# A nanobody against the helices and loop of holo-[acyl-carrier-protein] synthase

A phenylalanine on one of the target's helices, touched by two consecutive residues of the binder's CDR2, gave this site its character. The target was holo-[acyl-carrier-protein] synthase from a Syntrophobacteraceae bacterium, and the binder was a 116-residue nanobody. No affinity was measured, and every structure and outcome here is a prediction.

Target sequence: MIRIFQGIDLVNVDKLQRVIARHSAFVEDIYTPRERKYCMAHSSPHRHLAGRFAVKEACLKALGQGISSSGIGRVLTDIEVLSKPHGPPELILHGWAAALGKRKHIVQRTVSISHSGDYAVAMVVLVGMDPFHVSSEGF

Starting nanobody: QVQLVESGGGLVQPGGRLRLSCAASGFTSYPVLMQWYRQSPGTERELVAAITPFSGFTDYGDSVKGRFTISRDNAKTTVYLEMNSLKPEDTATYYCSAQASGKRYWGRGTQVTVSS

Predicted starting complex, target first:
């Protein structure tokens, strides 16, 4: 059986910039080296940082794990966004996020990022496939 | 030095409301996940609510869903819990918790007592 997990998130670029200015370790704590390299190569790095932050939060929503059952710390570097020269960005899960994705039988991950005005928006769709059953998953 | 300081607890009648605050300071890593827990005598600590920055992810314990609202001020690193329609069963010590770089920190707690 196919399961759809989705999340959408909206991040105000100026508000994120103020958090970064006030918390000197924010960028190193939240973004992977590859994400930082990509974002900082642009003339407006905070727009790209906001987009990736929105992806990370949208992914948390899509994973939907009840936090009451969590014995695992959450590290947003475990949710990584890789840009490609063509096509949509790639969502890569590491560590805790990868383990949770495996438990949910995620076989596809998609992400979309858009910017409008002062906001970045991201949508994450995760496609899960239940373990095979003789009882007609094809129907 | 990391500190989480809760405030806003007290005595309230059933059906009443309270607003808890937790001010976080001394973090070198940004506290991405902030949470409220509670504990009554003879029980284990239970999650009440959790939030990530910009309210992108929120979660609530089943017994408080619809009655409690978590929010945060990301720049001040302050988390709030608005508690409405309070019941005697909500009586507990409420603890603020924050996770930064995979490490969890706790406040000292604030008492909430719901009694007629």
């Amino acid at each position: 059986m196919i399961r759809i997990f989705q999340g959408i998130d909206l991040v105000n670029v100026d508000k994120l910039q103020r958090v970064i200015a006030r918390h000197s370790a924010f960028v190193e704590d939240i973004y992977t080296p590859r994400e930082r390299k990509y974002c900082m190569a642009h003339s407006s790095p905070h727009r790209h940082l906001a987009g990736r932050f929105a992806v990370k939060e949208a992914c948390l929503k899509a994973l939907g794990q009840g936090i009451s059952s969590s014995g695992i710390g959450r590290v947003l570097t475990d949710i990584e966004v890789l840009s490609k020269p063509h096509g949509p960005p790639e969502l890569i899960l590491h560590g805790w996020a990868a383990a949770l994705g495996k438990r949910k039988h995620i076989v596809q991950r998609t992400v979309s990022i858009s910017h409008s005005g002062d906001y970045a928006v991201a949508m994450v769709v995760l496609v899960g496939m239940d373990p095979f059953h003789v009882s007609s998953e094809g129907f | 030095q990391v500190q989480l300081v809760e405030s806003g607890g007290g005595l309230v009648q059933p059906g009443g409301r309270l607003r808890l605050s937790c001010a976080a300071s001394g973090f070198t890593s940004y506290p991405v996940l902030m949470q409220w827990y509670r504990q009554s005598p003879g029980t284990e600590r239970e999650l009440v609510a959790a939030i990530t920055p910009f309210s992108g992810f929120t979660d609530y314990g089943d017994s408080v869903k619809g009655r409690f609202t978590i929010s945060r001020d990301n720049a001040k690193t302050t988390v709030y819990l608005e508690m409405n329609s309070l019941k005697p069963e909500d009586t507990a010590t409420y603890y603020c918790s924050a996770q930064a770089s995979g490490k969890r920190y706790w406040g000292r707690g604030t008492q909430v007592t719901v009694s007629s």

Numbering runs sequentially along each chain and follows no antibody scheme. Each variant was made from, and compared with, the best design so far, called the template.

## CDR3 and the CDR2 turn

The substitution p.Gly102Phe put an aromatic ring on a CDR3 residue that had no steady contact with the target. The modelled interaction became far weaker, and the nanobody could not be placed reliably. The loop may have needed glycine's flexibility or small size.

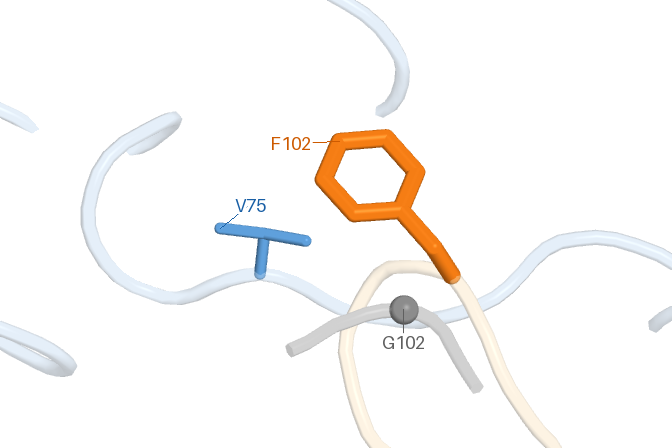
The p.Gly102Phe variant laid onto the template's pose near target Val75, with the old side chain gray, the new one orange and target residues blue. Only one of the repeated predictions is pictured each time, with dashes for its possible hydrogen bonds; the discussion ignores those that don't recur across predictions.

In CDR2, p.Pro53Tyr and p.Gly56Gln were made together. The proline had rested against target Phe53, while the glycine backbone hydrogen-bonded to target Lys61. The pair was expected to reduce affinity greatly, and no trustworthy binding geometry emerged. Both added bulk at likely turn-forming positions, but their effects could not be separated.

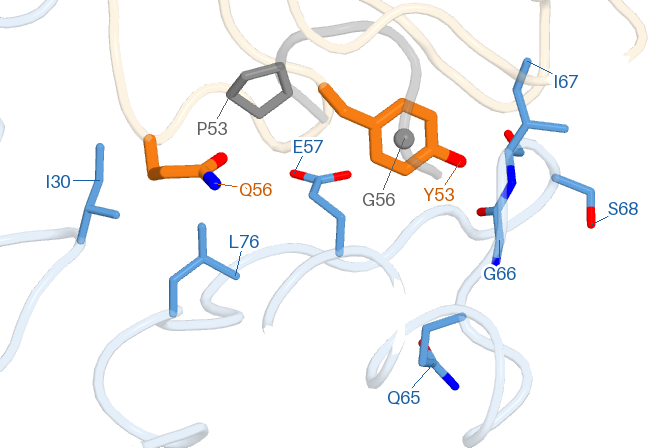
The p.Pro53Tyr and p.Gly56Gln substitutions with target Ile30, Glu57, Gln65 to Ser68 and Leu76.

With p.Gly56His, only the glycine bonded to target Lys61 was replaced. The modelled interaction got weaker, leaving the binding mode uncertain. Histidine can make the same backbone bond in principle, so crowding or strain in the turn seemed a likelier cause.

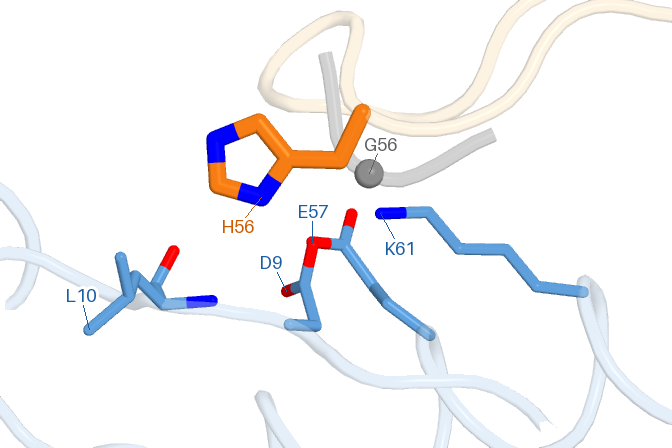
The p.Gly56His substitution with target Asp9, Leu10, Glu57 and Lys61.

The variant p.Pro53Arg exchanged the ring lying against target Phe53 for a long, charged side chain. Expected affinity fell sharply, and the complex had no well-defined arrangement. Proline probably supplied both a compact nonpolar contact and a stiff backbone, a combination that neither arginine nor tyrosine offers.

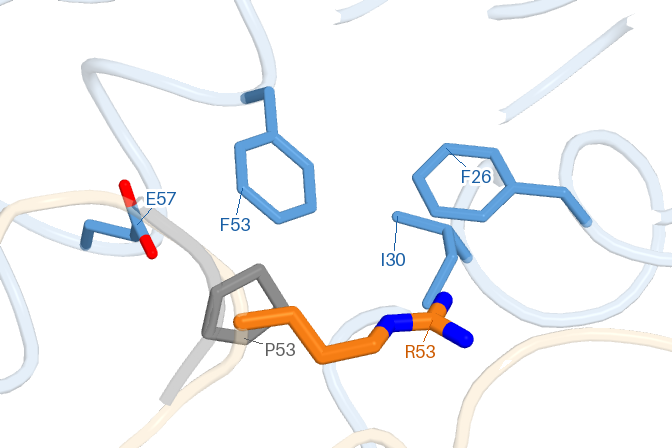
The p.Pro53Arg variant laid onto the template's pose, with target Phe26, Ile30, Phe53 and Glu57.

## The helical face

Binder Thr28 in CDR1, which only grazed target Ala25 and Asp29, lost its side chain in p.Thr28Gly. This was expected to reduce affinity greatly, and no reliable docking remained. Such faint contacts did not explain the loss, although glycine might have loosened CDR1.

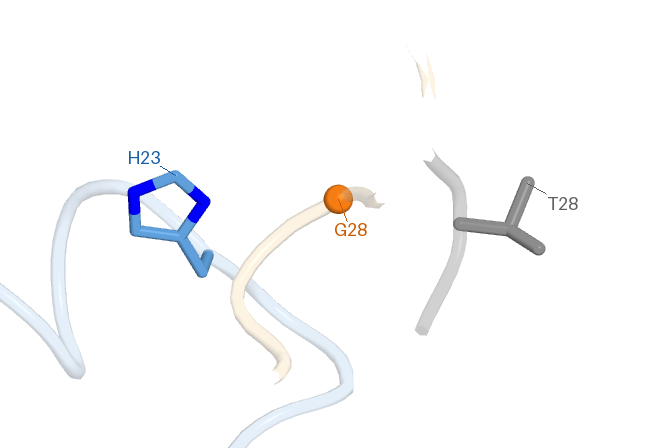
The p.Thr28Gly variant laid onto the template's pose near target His23.

A single hydroxyl was added by p.Phe54Tyr, on a CDR2 ring nestled among target Val11, Lys15, Leu16, Val19 and Phe53. A far weaker modelled interaction followed, with no dependable contacts to inspect. This largely nonpolar pocket presumably had little room for a polar group, or no partner to compensate it for leaving water.

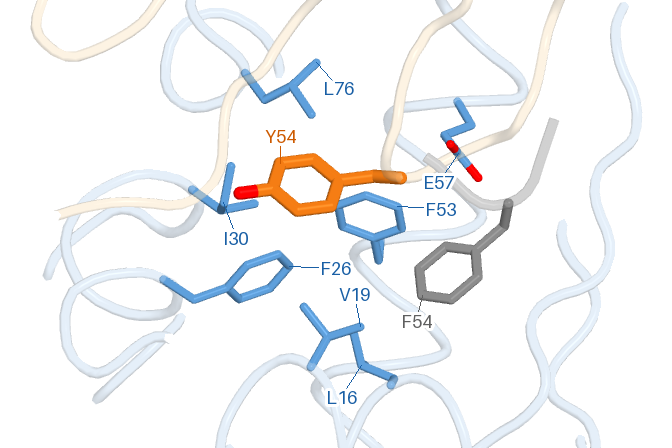
The p.Phe54Tyr variant on the template's pose, among target residues including Leu16, Val19, Phe26 and Phe53.

## CDR2 beside target Lys61 and Ile67

Further along CDR2, p.Asp59Val removed a charge that lay in marginal contact with target Ile67 and Ser68. The change was expected to reduce affinity severely, and the nanobody's position became uncertain. The contacts gave no clear reason; valine, short and branched close to the backbone, may have been a poor shape here.

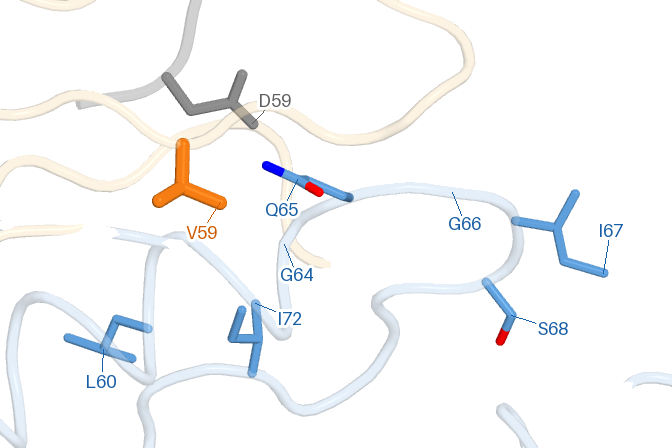
The p.Asp59Val substitution with target Leu60, Gly64 to Ser68 and Ile72.

The substitution p.Gly56Arg placed a positive charge on the residue whose backbone bonded to target Lys61. The modelled interaction weakened greatly, and no convincing complex formed. Repulsion from the lysine could have contributed, but a need for glycine in the turn would also fit the histidine and glutamine variants.

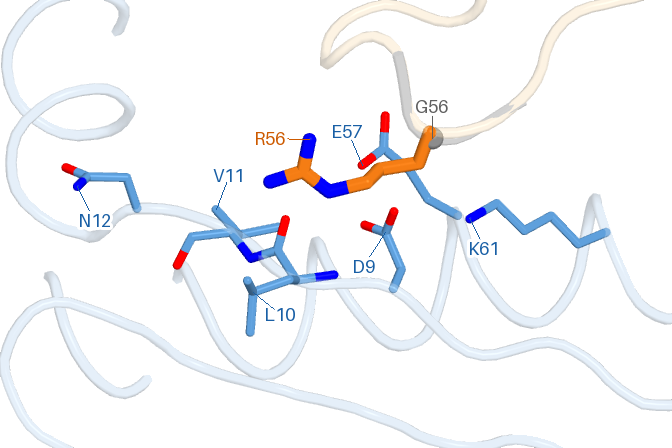
The p.Gly56Arg variant on the template's pose, with target Asp9 to Asn12, Glu57 and Lys61.

Next door, p.Phe57Ile replaced a CDR2 ring that had leaned on target Leu60, Lys61 and Ile67. The modelled interaction got stronger, and this variant became the template. Of those partners, isoleucine kept only Lys61. Hydrogen bonds also disappeared between binder Tyr30, Thr52 and Gly56 and target Asp29, Glu57 and Lys61, respectively. The contacts therefore did not explain the gain, though a smaller side chain may have let CDR2 settle more comfortably.

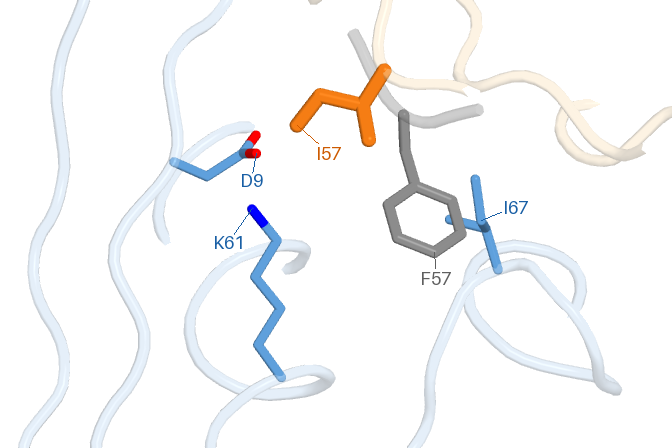
The p.Phe57Ile substitution, with the old binder laid onto the new pose beside target Asp9, Lys61 and Ile67.

## The nonpolar pocket and the glycine-rich target loop

One variant combined p.Leu33Pro, at a CDR1 residue that now just brushed target Ile67, with p.Phe54Asp, at the ring held by target Val11, Lys15, Leu16, Val19 and Phe53. Predicted affinity dropped steeply, and the binding mode could not be defined. Burying a carboxylate would be costly, and proline could have distorted the backbone, so either might have been responsible.

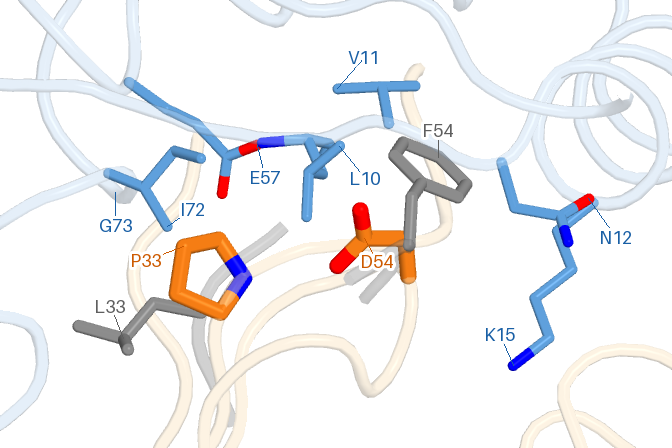
The p.Leu33Pro and p.Phe54Asp variant on the template's pose, with target residues including Val11, Lys15, Ile72 and Gly73.

Another paired p.Thr52Ile in CDR2 with p.Arg104Gln in CDR3. The threonine had lain against target Ile67, and the arginine had skimmed target Ser69 and Ser70. Together they were expected to enhance affinity, and both were carried forward. The pose shifted, with binder Ile52 still on target Ile67 and binder Gln104 meeting target Ile72. Binder Asp59 gained a hydrogen bond to the backbone of target Gly66, and the backbones of binder Ser101 and Gly102 bonded to target Asp29. A better nonpolar match and a reseated CDR3 were plausible reasons, but neither substitution was tested alone.

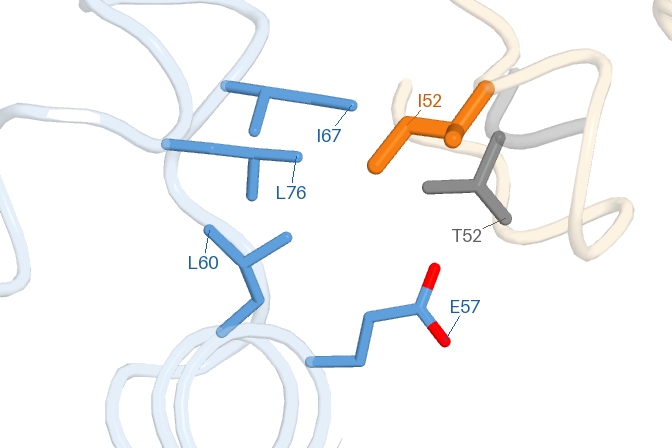
The p.Thr52Ile substitution, with the old binder laid onto the new pose beside target Glu57, Leu60, Ile67 and Leu76.

In CDR3, p.Gln99Tyr replaced an amide that hydrogen-bonded to the backbone of target Gly73. The modelled interaction became much weaker, without a credible placement for the nanobody. A rigid, bulky ring probably could not reproduce glutamine's close approach to the loop.

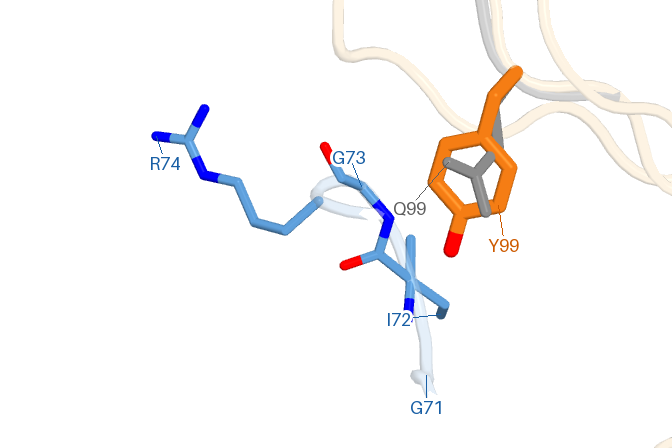
The p.Gln99Tyr variant on the template's pose, beside target Gly71 to Arg74.

The substitution p.Asp59Leu altered a residue that by now touched target Gln65, Ile67 and Ser68, with hydrogen bonds to the target backbone from Gly66 to Ser68 and to the Ser68 side chain. It was expected to enhance affinity, and it entered the template. Leucine gave up those bonds and lay against target Ile67. Binder Leu33, Tyr37 and Glu46 gained contacts with target Ile72, Gly71 and Ser69, respectively, while binder Leu47, Ala50 and Gln104 lost theirs with target Ser68, Ile67 and Ile72.

Leucine may have avoided the cost of burying a charge while reaching further than valine could. Valine had been tried on an earlier template, however, so shape was not the only difference.

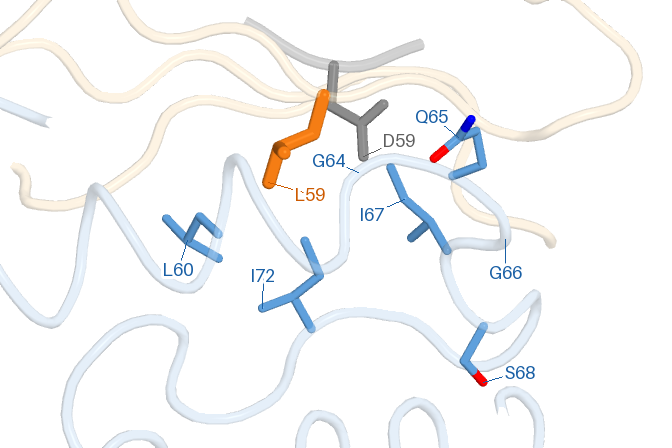
The p.Asp59Leu substitution with target Leu60, Gly64 to Ser68 and Ile72.

## The acidic patch

Binder Ser55 in CDR2 hydrogen-bonded to target Glu57, and p.Ser55Lys brought a positive charge to that spot. The modelled interaction got far weaker. This happened even though lysine formed a salt bridge with target Asp9, bonded to the backbone of target Leu10 and lay along target Glu57. Elsewhere, binder Gln99 lost its hydrogen bond to the backbone of target Ile72. Accommodating the long side chain may have disturbed the wider interface by more than the new salt bridge could repay.

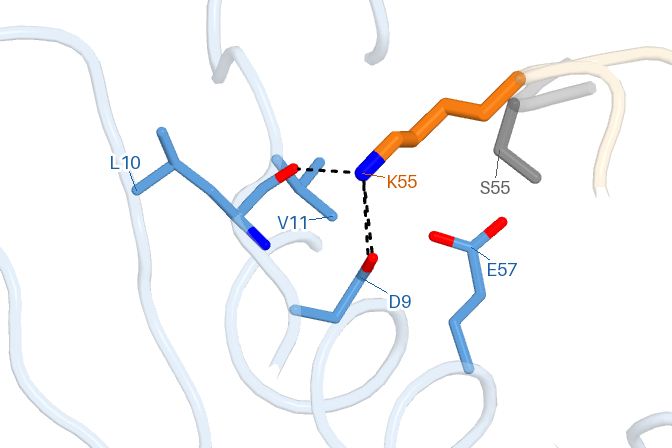
The p.Ser55Lys substitution with target Asp9, Leu10, Val11 and Glu57.

## CDR1 around target His23

The variant p.Tyr30Met put a flexible chain in place of the CDR1 ring that covered target Val19, His23 and Phe26. Expected affinity was essentially unchanged, and the template kept its tyrosine. Methionine reached the same residues and added a backbone hydrogen bond to target His23, suggesting that nonpolar coverage mattered more than aromaticity.

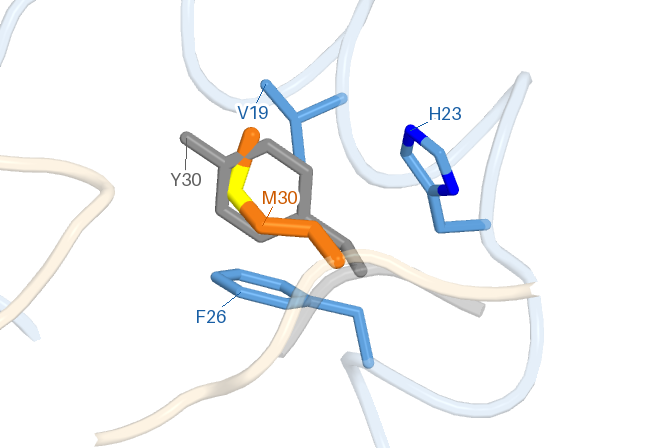
The p.Tyr30Met substitution with target Val19, His23 and Phe26.

With p.Tyr30Val, the side chain spanning those same target residues became short and branched. The modelled interaction weakened. Valine still touched target His23 and Phe26 but no longer Val19, and binder Glu46 lost contact with target Ser69. Valine was probably too short to cover the patch.

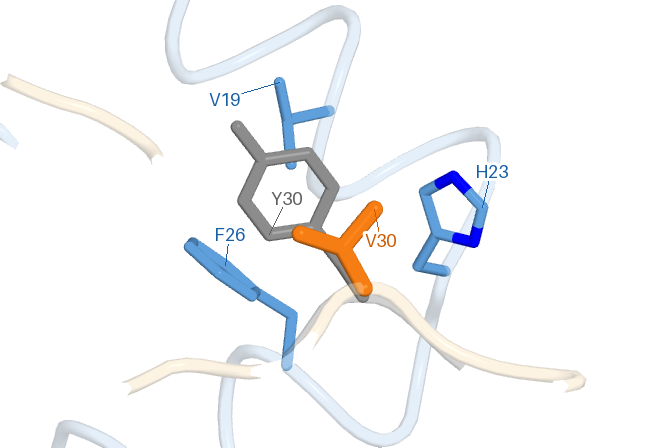
The p.Tyr30Val substitution with target Val19, His23 and Phe26.

The pair p.Tyr30Trp and p.Leu33Met changed both that tyrosine and the leucine resting on target Ile72 and Val75. It was expected to reduce affinity greatly, and the new contacts could not be assigned with confidence. Tryptophan may have been too large, or methionine a poorer fit against the loop; the variant could not distinguish these.

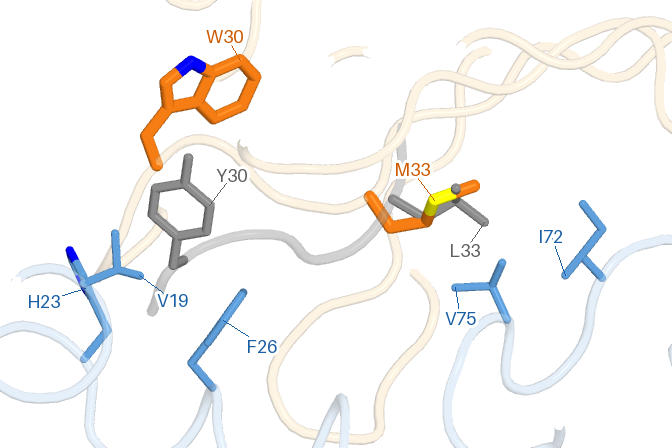
The p.Tyr30Trp and p.Leu33Met variant on the template's pose, with target Val19, His23, Phe26, Ile72 and Val75.

## The whole interface

The best design in the series carried p.Thr52Ile, p.Phe57Ile, p.Asp59Leu and p.Arg104Gln. Its modelled interaction was far stronger than that of the starting nanobody, although the interface was predicted with only moderate confidence.

Final nanobody: QVQLVESGGGLVQPGGRLRLSCAASGFTSYPVLMQWYRQSPGTERELVAAIIPFSGITLYGDSVKGRFTISRDNAKTTVYLEMNSLKPEDTATYYCSAQASGKQYWGRGTQVTVSS

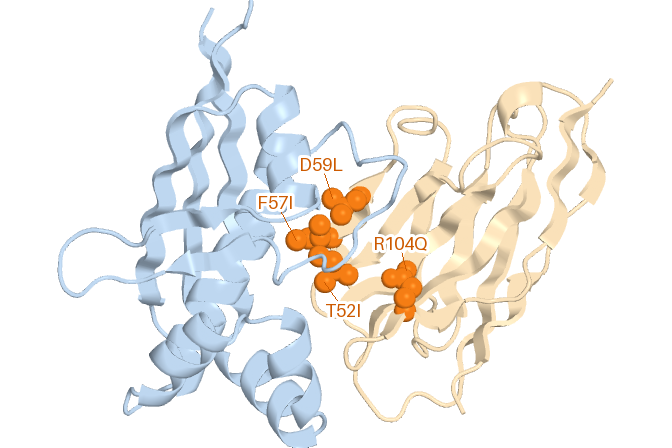
The final complex, with the target pale blue, the binder pale orange and side chains that differ from the start as orange spheres.

On the helical face, the predictions favored closely fitted nonpolar side chains. Binder Phe54 occupied the pocket formed by target Val11, Lys15, Leu16, Val19, Phe26 and Phe53. Binder position 30 appeared to need the reach of tyrosine or methionine to span target Val19, His23 and Phe26.

Toward the target loop, they favored aliphatic residues: binder Ile57 against target Glu57 and Lys61, binder Leu59 against target Ile67, and the retained binder Leu33 against target Ile72 and Val75. Binder Ile52 and Gln104 were supported only as a pair, and framework residues Tyr37, Glu46 and Leu47 extended the binder's hold on the loop. Hydrogen bonds linked binder Ser55 to target Glu57, binder Gln99 to the target loop backbone, and the CDR3 backbone to target Asp29.

The predictions argued against polar groups at binder position 54, valine at 30 or, on the starting template, at 59, lysine at 55, tyrosine at 99 and glycine at 28. They also favored keeping binder Pro53, Gly56 and Gly102, since every variant that enlarged one of them was expected to reduce affinity.